Interviewer: The target is pyrroloquinoline quinone biosynthesis protein PqqD from candidate division MSBL1: MELSKHAKVRMEKFGAVIFDTLKEDVFTTNEQGAEIVQLLQNGKSQREIIEELTNRYDENHDDIASDVNNFLDELAEKEILVGVE

The starting antibody Fv, numbered sequentially along each chain, is: VH: EVQLQESGPSLVKPSQTLSLTCSVTGDSKINVMWSWIRKFPGNKLEYMGYIANDGITSYHPSLKSRISITRDTSKNQYYLQLNSVTTEDTATYYCARNIMIYWGQGTSVTVSS VL: DIVLTQSPATLSVTPGDSVSLSCRASQSVSDFFHWYQQKSHESPRLLIKYEDELESGIPSRFSGSGSGTDFTLSINSVETEDFGMYFCQQGFTADSTFGGGTKLEIK

Co-folded model of the target and the binder:
Amino acid sequence: MELSKHAKVRMEKFGAVIFDTLKEDVFTTNEQGAEIVQLLQNGKSQREIIEELTNRYDENHDDIASDVNNFLDELAEKEILVGVE
Amino acid sequence: EVQLQESGPSLVKPSQTLSLTCSVTGDSKINVMWSWIRKFPGNKLEYMGYIANDGITSYHPSLKSRISITRDTSKNQYYLQLNSVTTEDTATYYCARNIMIYWGQGTSVTVSS
Amino acid sequence: DIVLTQSPATLSVTPGDSVSLSCRASQSVSDFFHWYQQKSHESPRLLIKYEDELESGIPSRFSGSGSGTDFTLSINSVETEDFGMYFCQQGFTADSTFGGGTKLEIK
């Protein structure tokens, strides 16, 4: 899975703005979503993202996994995340 | 076709608040942001800030203490307030969508005693 | 802030000439780099988006090139309707900036 080639990300104080250059749609996300997007930009897999955030925040793995999975599903629905299967 | 029209006072006294309205018609997109830009005498353009469809705002750091961008989605209107104006705020003010494919007509504002 | 420097400030040409307008950034910018035209008594109009993509409805005599810090707007065979101000822009968020403009005028 990876970000669409049409997805352009700009970090903001509140999190991030994701601009779809094909559809000319704008989406915003919070600081947690911005971290996940940065890890995707660095080529991290879903499993690697969950592992890194679990280590970073010393939180319950299942809670982190649920939040990450929900966010990635949202990005896939918006067609910002591609190659999901 | 999307059309944007700015409205508000053409003359404002120093230290007052400048209030402008952007009225939008023909809008077919919902996942967009609405921007305010101004053009000073001498053709200098300044990006002032935006409001996204979910209500999140972001402002140019030089204006952050004086600017407010708000909206009324039921009227499809977007508002600019700029507090404590000086003669240096004299400019033509524009609203625009996203990467500014669609610009408003512009409204000229003079700040003078 | 990223400073965009446009040159020349004024360019005087005869219709039919081909011209290039320069925009230089103080540091490398992303592909959110755009060109606008503003004629007298009109609002700005998007010409070129994302460095080199021609906006729908803009004549093919306009083209954009460059990357990083050095960008060029080219007009092949200037027409009388092309005279006016030209601005470059980087970014689309609150720290977006514009160049000072190049005035294209009849010689």

Designer: All structures and binding outcomes here are computed, and none has been tested by experiment.

Interviewer: The first design is VH p.Asp54Asn, in CDR-H2, where the aspartate hydrogen-bonds to target Thr28. What happens?

Designer: Predicted affinity falls against the starting design, our reference. Asparagine keeps the bond, but contacts shift elsewhere, and VH Ser58 loses its bond to target Glu12. A charged carboxylate may be the stronger partner for the threonine hydroxyl.

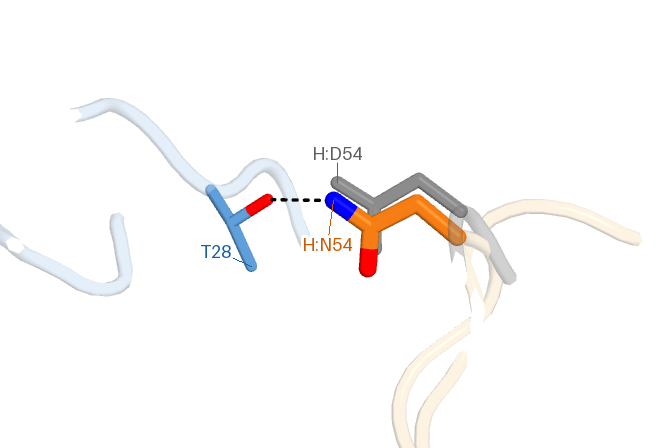
VH p.Asp54Asn beside target Thr28, with the old side chain gray, the new one orange and the target blue. Dashes in these pictures mark polar contacts in a single prediction; the text goes by what most predictions agree on, which may be fewer bonds.

Interviewer: Next come VH p.Lys29Asn and p.Ile101Leu. In CDR-H1, Lys29 bonds to the backbone of target Lys23, lies against Glu24 and forms a salt bridge with Asp25. Ile101, in CDR-H3, grazes target Glu24.

Designer: That is a predicted loss. Asn29 manages only a hydrogen bond to target Asp25, and Leu101 makes no lasting contact. The acidic patch probably prefers lysine's reach and charge, though either mutation could contribute.

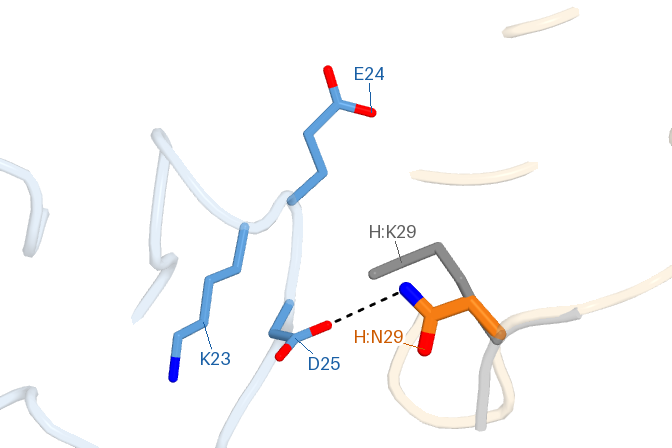
VH p.Lys29Asn with target Lys23, Glu24 and Asp25.

Interviewer: What about VL p.Ala94Asn, in CDR-L3, where alanine just brushes target Glu12?

Designer: Predicted affinity is essentially unchanged, so the reference stays. Asparagine touches that glutamate just as lightly, suggesting a peripheral position.

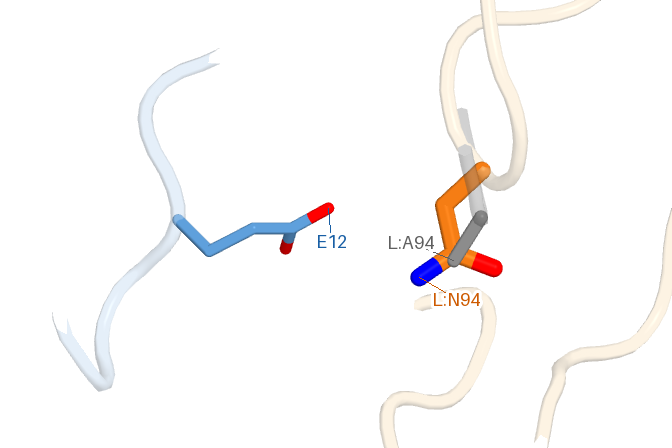
VL p.Ala94Asn near target Glu12.

Interviewer: Now take VH p.Asp54Gly with VL p.Thr93Arg. Asp54 has its bond to target Thr28, and Thr93 rests against target Arg10 and Glu12.

Designer: The pair is predicted to destabilize the complex severely. No reliable binding pose emerges, so I can only speculate: glycine removes a hydrogen-bonding side chain, while arginine may crowd and repel target Arg10.

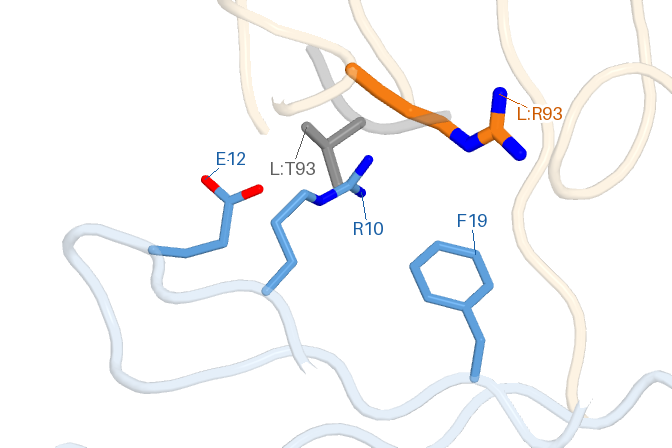
VL p.Thr93Arg with target Arg10, Glu12 and Phe19.

Interviewer: Suppose we combine VH p.Tyr50Leu, VH p.Ile56Leu and VL p.Asp31Gln. Their original side chains hydrogen-bond to target Glu12, contact target Phe14 and pair with target Lys8, respectively.

Designer: The predicted loss is large. Leu56 still meets target Phe14, but Leu50 has no steady partner, and Gln31 touches target Lys8 without a salt bridge. Losing the tyrosine hydroxyl and the aspartate charge together is a plausible cause.

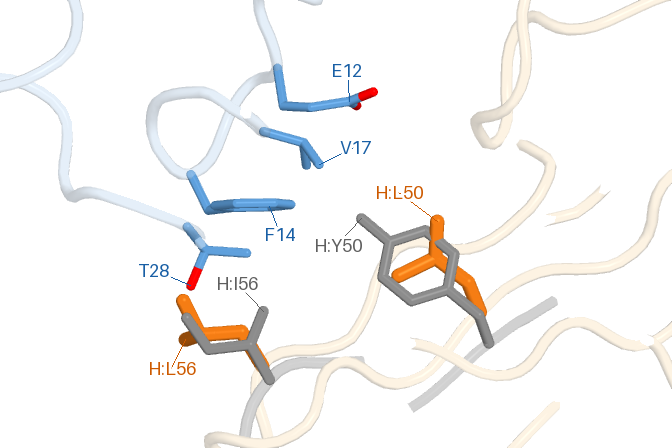
VH p.Ile56Leu and p.Tyr50Leu with target Glu12, Phe14, Val17 and Thr28.

Interviewer: Then there is VH p.Ser58Ala with VL p.Asp95Ser and p.Ser96Gln. Ser58 bonds to target Glu12, Asp95 pairs with target Arg10, and Ser96 has no regular contact.

Designer: This is computed to be about neutral and is not kept. Both polar interactions disappear; Ala58 only skims target Glu12, and Gln96 skims target Arg10. Those interactions may be dispensable, or offset by new ones, including a salt bridge from VH Arg97 to target Glu24.

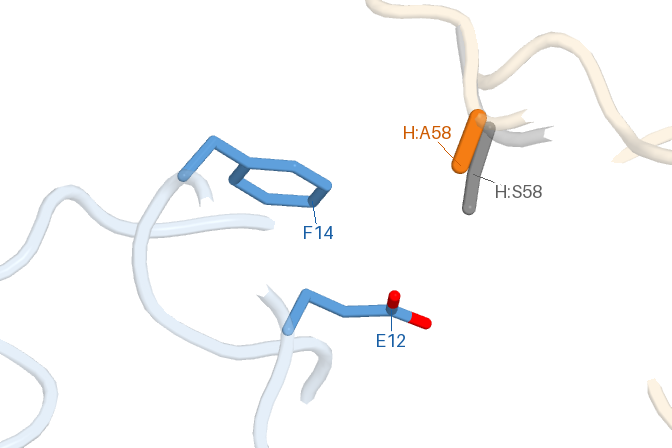
VH p.Ser58Ala near target Glu12 and Phe14.

Interviewer: How do VH p.Lys29Thr and p.Ala52Leu fare? Lys29 grips the target's Lys23 to Asp25 stretch, while Ala52 lightly touches target Thr28.

Designer: They are computed to be unfavorable. Thr29 loses hold of the target, Leu52 only brushes target Val26 and Thr28, and VH Asp54 loses its bond to Thr28. Threonine is probably too short, and leucine may disturb its neighbor.

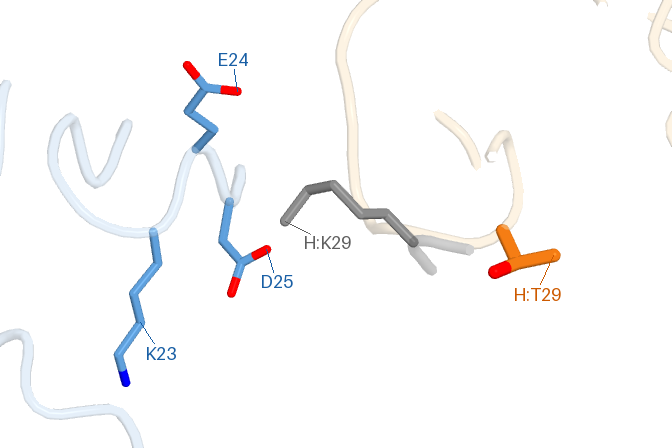
VH p.Lys29Thr with target Lys23, Glu24 and Asp25.

Interviewer: Consider VH p.Asn31Gly with VL p.Phe32Asn and p.Tyr50Phe. Asn31 lies against target Asp25 and Phe27 and bonds backbone to backbone with Val26. Phe32 contacts target Lys8 and Phe19, and Tyr50 contacts target Phe19 and Thr21.

Designer: Predicted affinity falls. The pose shifts: Gly31 disengages, Asn32 bonds to the backbone of target Val9, and Phe50 meets target Lys8 and Thr21. Flexible glycine may loosen the backbone pairing, but lost aromatic contact with target Phe19 could matter too.

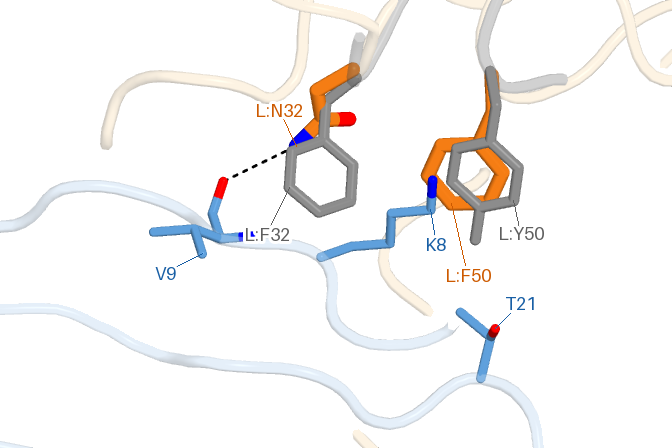
VL p.Tyr50Phe and p.Phe32Asn with target Lys8, Val9 and Thr21, the old binder overlaid on the new pose.

Interviewer: And VH p.Asp54Val with p.Thr57Ile? Asp54 bonds to target Thr28, and Thr57 grazes target Phe14.

Designer: The result is a predicted loss. Val54 hardly reaches the threonine, and Ile57 has no stable contact. Valine's side chain cannot hydrogen-bond, which fits a preference for aspartate, although the second mutation clouds that reading.

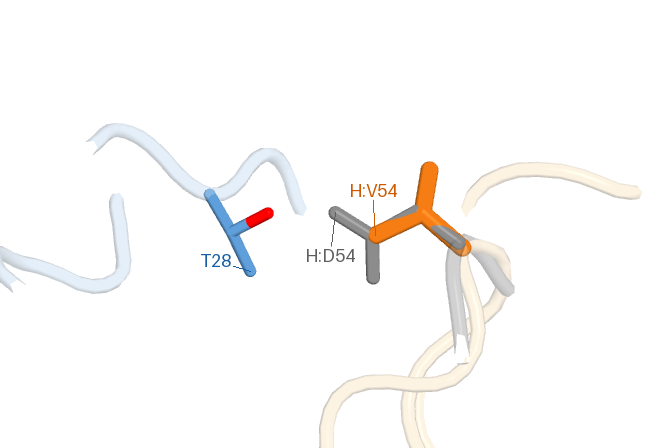
VH p.Asp54Val beside target Thr28.

Interviewer: Next is VH p.Ile101Glu with VL p.Glu51Ala. Ile101 brushes target Glu24, while Glu51, in CDR-L2, has no steady contact.

Designer: Predicted affinity rises, and this becomes the reference. Ala51 makes no contact, and Glu101 sits near target Glu24, which should be repulsive. VH Arg97 replaces VL Lys49 as that glutamate's salt-bridge partner, and VH Met33 gains contact with target Phe19. These shifts may help, but both also occur in designs with no predicted gain, so the cause is uncertain.

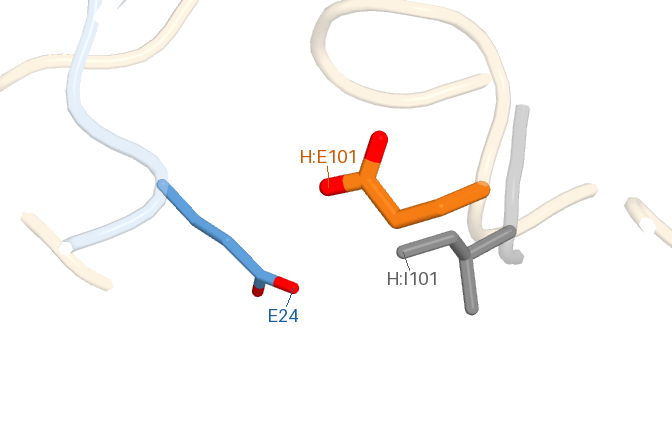
VH p.Ile101Glu near target Glu24.

Interviewer: On that reference, take VH p.Trp34Arg with VL p.Gly91Ser and p.Asp95Ser. Gly91 bonds through its backbone to target Arg10; Trp34 and, by now, Asp95 have no lasting target contact.

Designer: They are predicted to stabilize the complex, and all three are carried forward. Ser91 keeps the backbone bond, while Arg34 and Ser95 stay off the target. The contacts don't explain the gain; an effect on loop shape is possible.

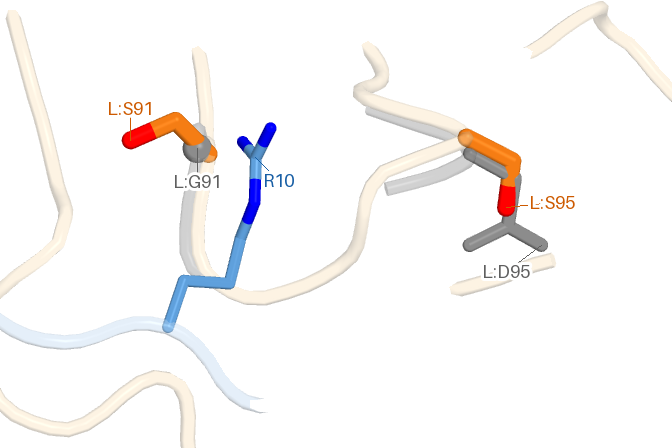
VL p.Gly91Ser and p.Asp95Ser near target Arg10.

Interviewer: What does VL p.Phe92Tyr do? At this point the phenylalanine only skims target Arg10.

Designer: It leaves predicted affinity about level, and the reference stands. Tyrosine makes the same faint contact, so its hydroxyl apparently finds nothing useful.

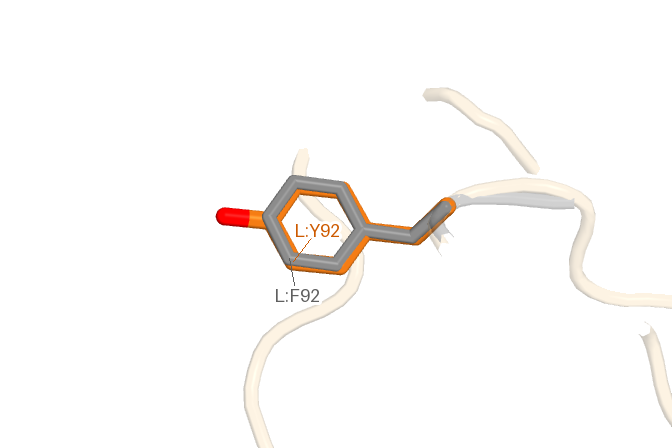
VL p.Phe92Tyr, with no target residue close enough to be drawn.

Interviewer: How about VH p.Asn98Thr, in CDR-H3? The asparagine bonds to the backbone of target Glu24 and touches Val26.

Designer: There is no clear predicted change, so Asn98 stays. Threonine gives up the bond but contacts both target Phe19 and Val26. Its methyl group may repay the loss through nonpolar contact.

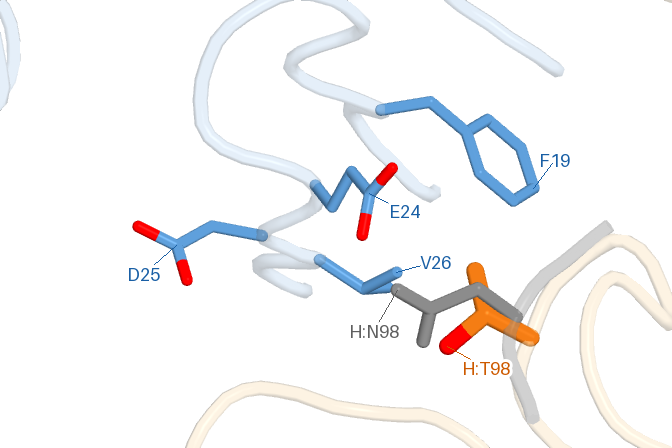
VH p.Asn98Thr with target Phe19, Glu24, Asp25 and Val26.

Interviewer: Now combine VH p.Ser58Ala, VH p.Asn98Gly and VL p.Phe92Tyr. Asn98 has those same contacts, Ser58 now just grazes target Glu12, and Phe92 grazes target Arg10.

Designer: Predicted affinity falls sharply. Ala58 and Gly98 lose contact, Tyr92 stays marginal, and VH Ile99 lets go of target Phe19. Tyr92 is neutral alone and Ala58 appears in an earlier neutral design, so I suspect glycine, which offers neither asparagine's bond nor threonine's bulk. It isn't tested alone, though.

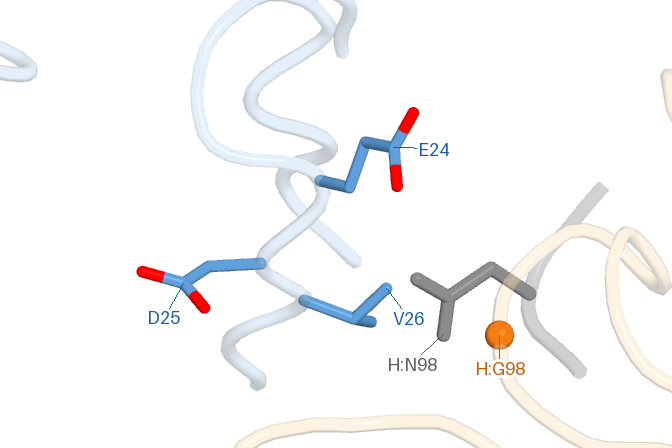
VH p.Asn98Gly with target Glu24, Asp25 and Val26.

Interviewer: What happens with VH p.Tyr102Lys, where the CDR-H3 tyrosine lightly touches target Glu24?

Designer: It brings a predicted gain and becomes the reference. Lys102 makes no steady target contact, while target Lys8 leaves VL Asp31 and Phe32 to pair with VL Glu53. The benefit looks indirect, perhaps from that rearrangement or from positive charge in the neighborhood of target Glu24 and VH Glu101.

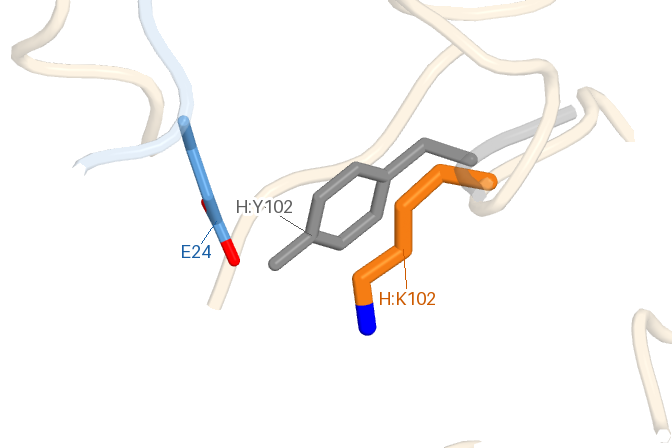
VH p.Tyr102Lys near target Glu24.

Interviewer: Then comes VH p.Arg97Lys. The arginine lies against target Glu24 and forms a salt bridge with it.

Designer: That is computed to be unfavorable. Lysine keeps the salt bridge but not the close packing, and target Lys8 switches back from VL Glu53 to Asp31. Arginine's broad, flat guanidinium group probably fits here in a way that charge alone cannot replace.

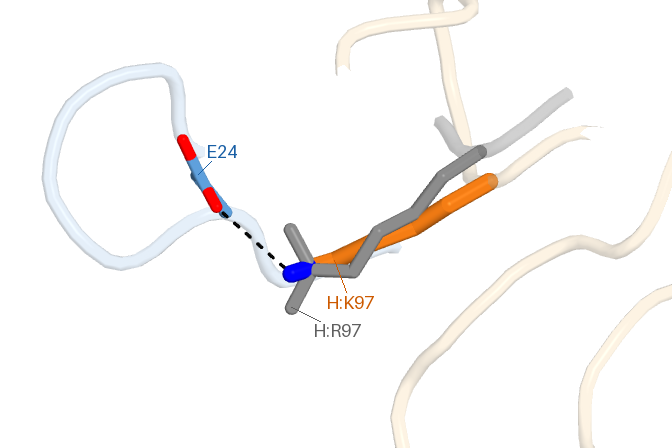
VH p.Arg97Lys beside target Glu24.

Interviewer: Take VH p.Lys29Phe, VH p.Tyr50Leu and VL p.Asp31Val together. Lys29 holds target Lys23 and Asp25, Tyr50 bonds to target Glu12, and Asp31 now only brushes target Lys8.

Designer: A large predicted loss follows, and the model finds no convincing pose. Nonpolar side chains cannot reproduce the salt bridge or hydrogen bonds, which is a likely reason, though I cannot divide the blame.

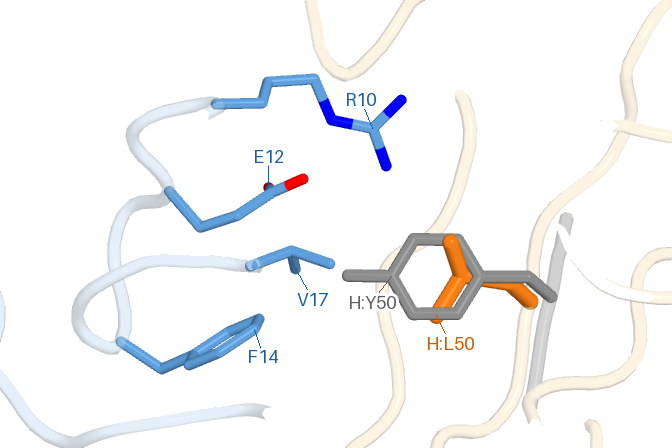
VH p.Tyr50Leu with target Arg10, Glu12, Phe14 and Val17.

Interviewer: And VH p.Asn31Trp, p.Tyr50Ala and p.Arg97Thr? Asn31 lies along target Asp25 to Phe27, Tyr50 bonds to target Glu12, and Arg97 pairs with target Glu24.

Designer: They are predicted to destabilize the complex greatly, with no trustworthy pose to inspect. Tryptophan may be too bulky for the backbone pairing, while alanine and threonine presumably leave both target glutamates short of partners.

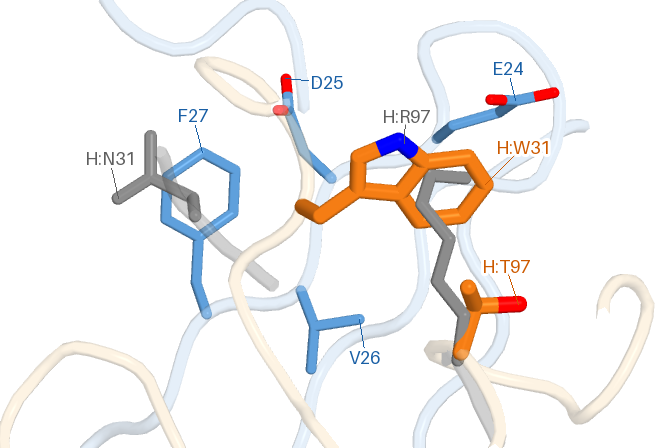
VH p.Asn31Trp and p.Arg97Thr with target Glu24, Asp25, Val26 and Phe27, the variant overlaid on the reference pose.

Interviewer: Which design comes out best overall?

Designer: The one carrying VH p.Trp34Arg, p.Ile101Glu and p.Tyr102Lys with VL p.Glu51Ala, p.Gly91Ser and p.Asp95Ser. Its predicted affinity is far above the start's, and its interface is modelled with confidence. Its sequence is: VH: EVQLQESGPSLVKPSQTLSLTCSVTGDSKINVMRSWIRKFPGNKLEYMGYIANDGITSYHPSLKSRISITRDTSKNQYYLQLNSVTTEDTATYYCARNIMEKWGQGTSVTVSS VL: DIVLTQSPATLSVTPGDSVSLSCRASQSVSDFFHWYQQKSHESPRLLIKYADELESGIPSRFSGSGSGTDFTLSINSVETEDFGMYFCQQSFTASSTFGGGTKLEIK

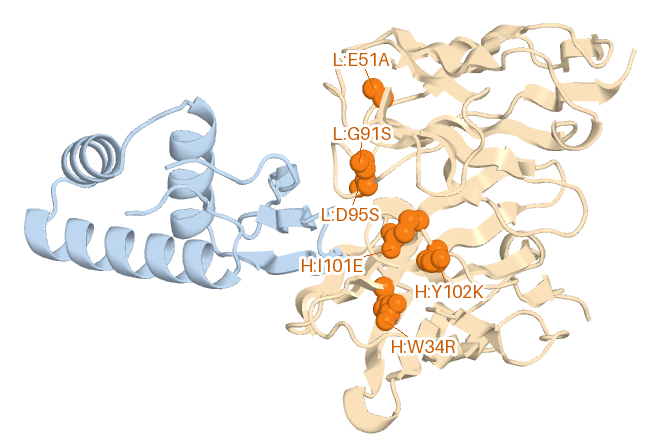
The whole final complex, with the target pale blue, the binder pale orange and side chains that differ from the start as orange spheres.

Interviewer: So what does this target want from a binder?

Designer: The predictions favor long, positive side chains facing its acidic pair: VH Lys29 for target Asp25, and VH Arg97, rather than lysine, for target Glu24. They favor hydrogen bonds from VH Tyr50 to target Glu12 and from VH Asp54 to target Thr28, along with VH Asn31 pairing with the backbone of target Val26. The evidence for Lys29, Tyr50 and Asn31 comes only from combined mutations.

In the best model, nonpolar VH Met33, Ile56 and Ile99 cover target Phe14, Val17, Phe19 and Val26 between them, and VH position 98 accepts asparagine or threonine. Aromatic VL Phe32 and Tyr50 lie against target Lys8, Val9 and Thr21, VL Glu53 pairs with target Lys8, and VL Ser91 bonds through its backbone to target Arg10.

The predictions argue against glycine at VH positions 31, 54 and 98, and against replacing the polar anchors with nonpolar residues. The predicted gains come from positions with little direct side-chain contact, so the favored approach is to keep the anchors and vary their surroundings.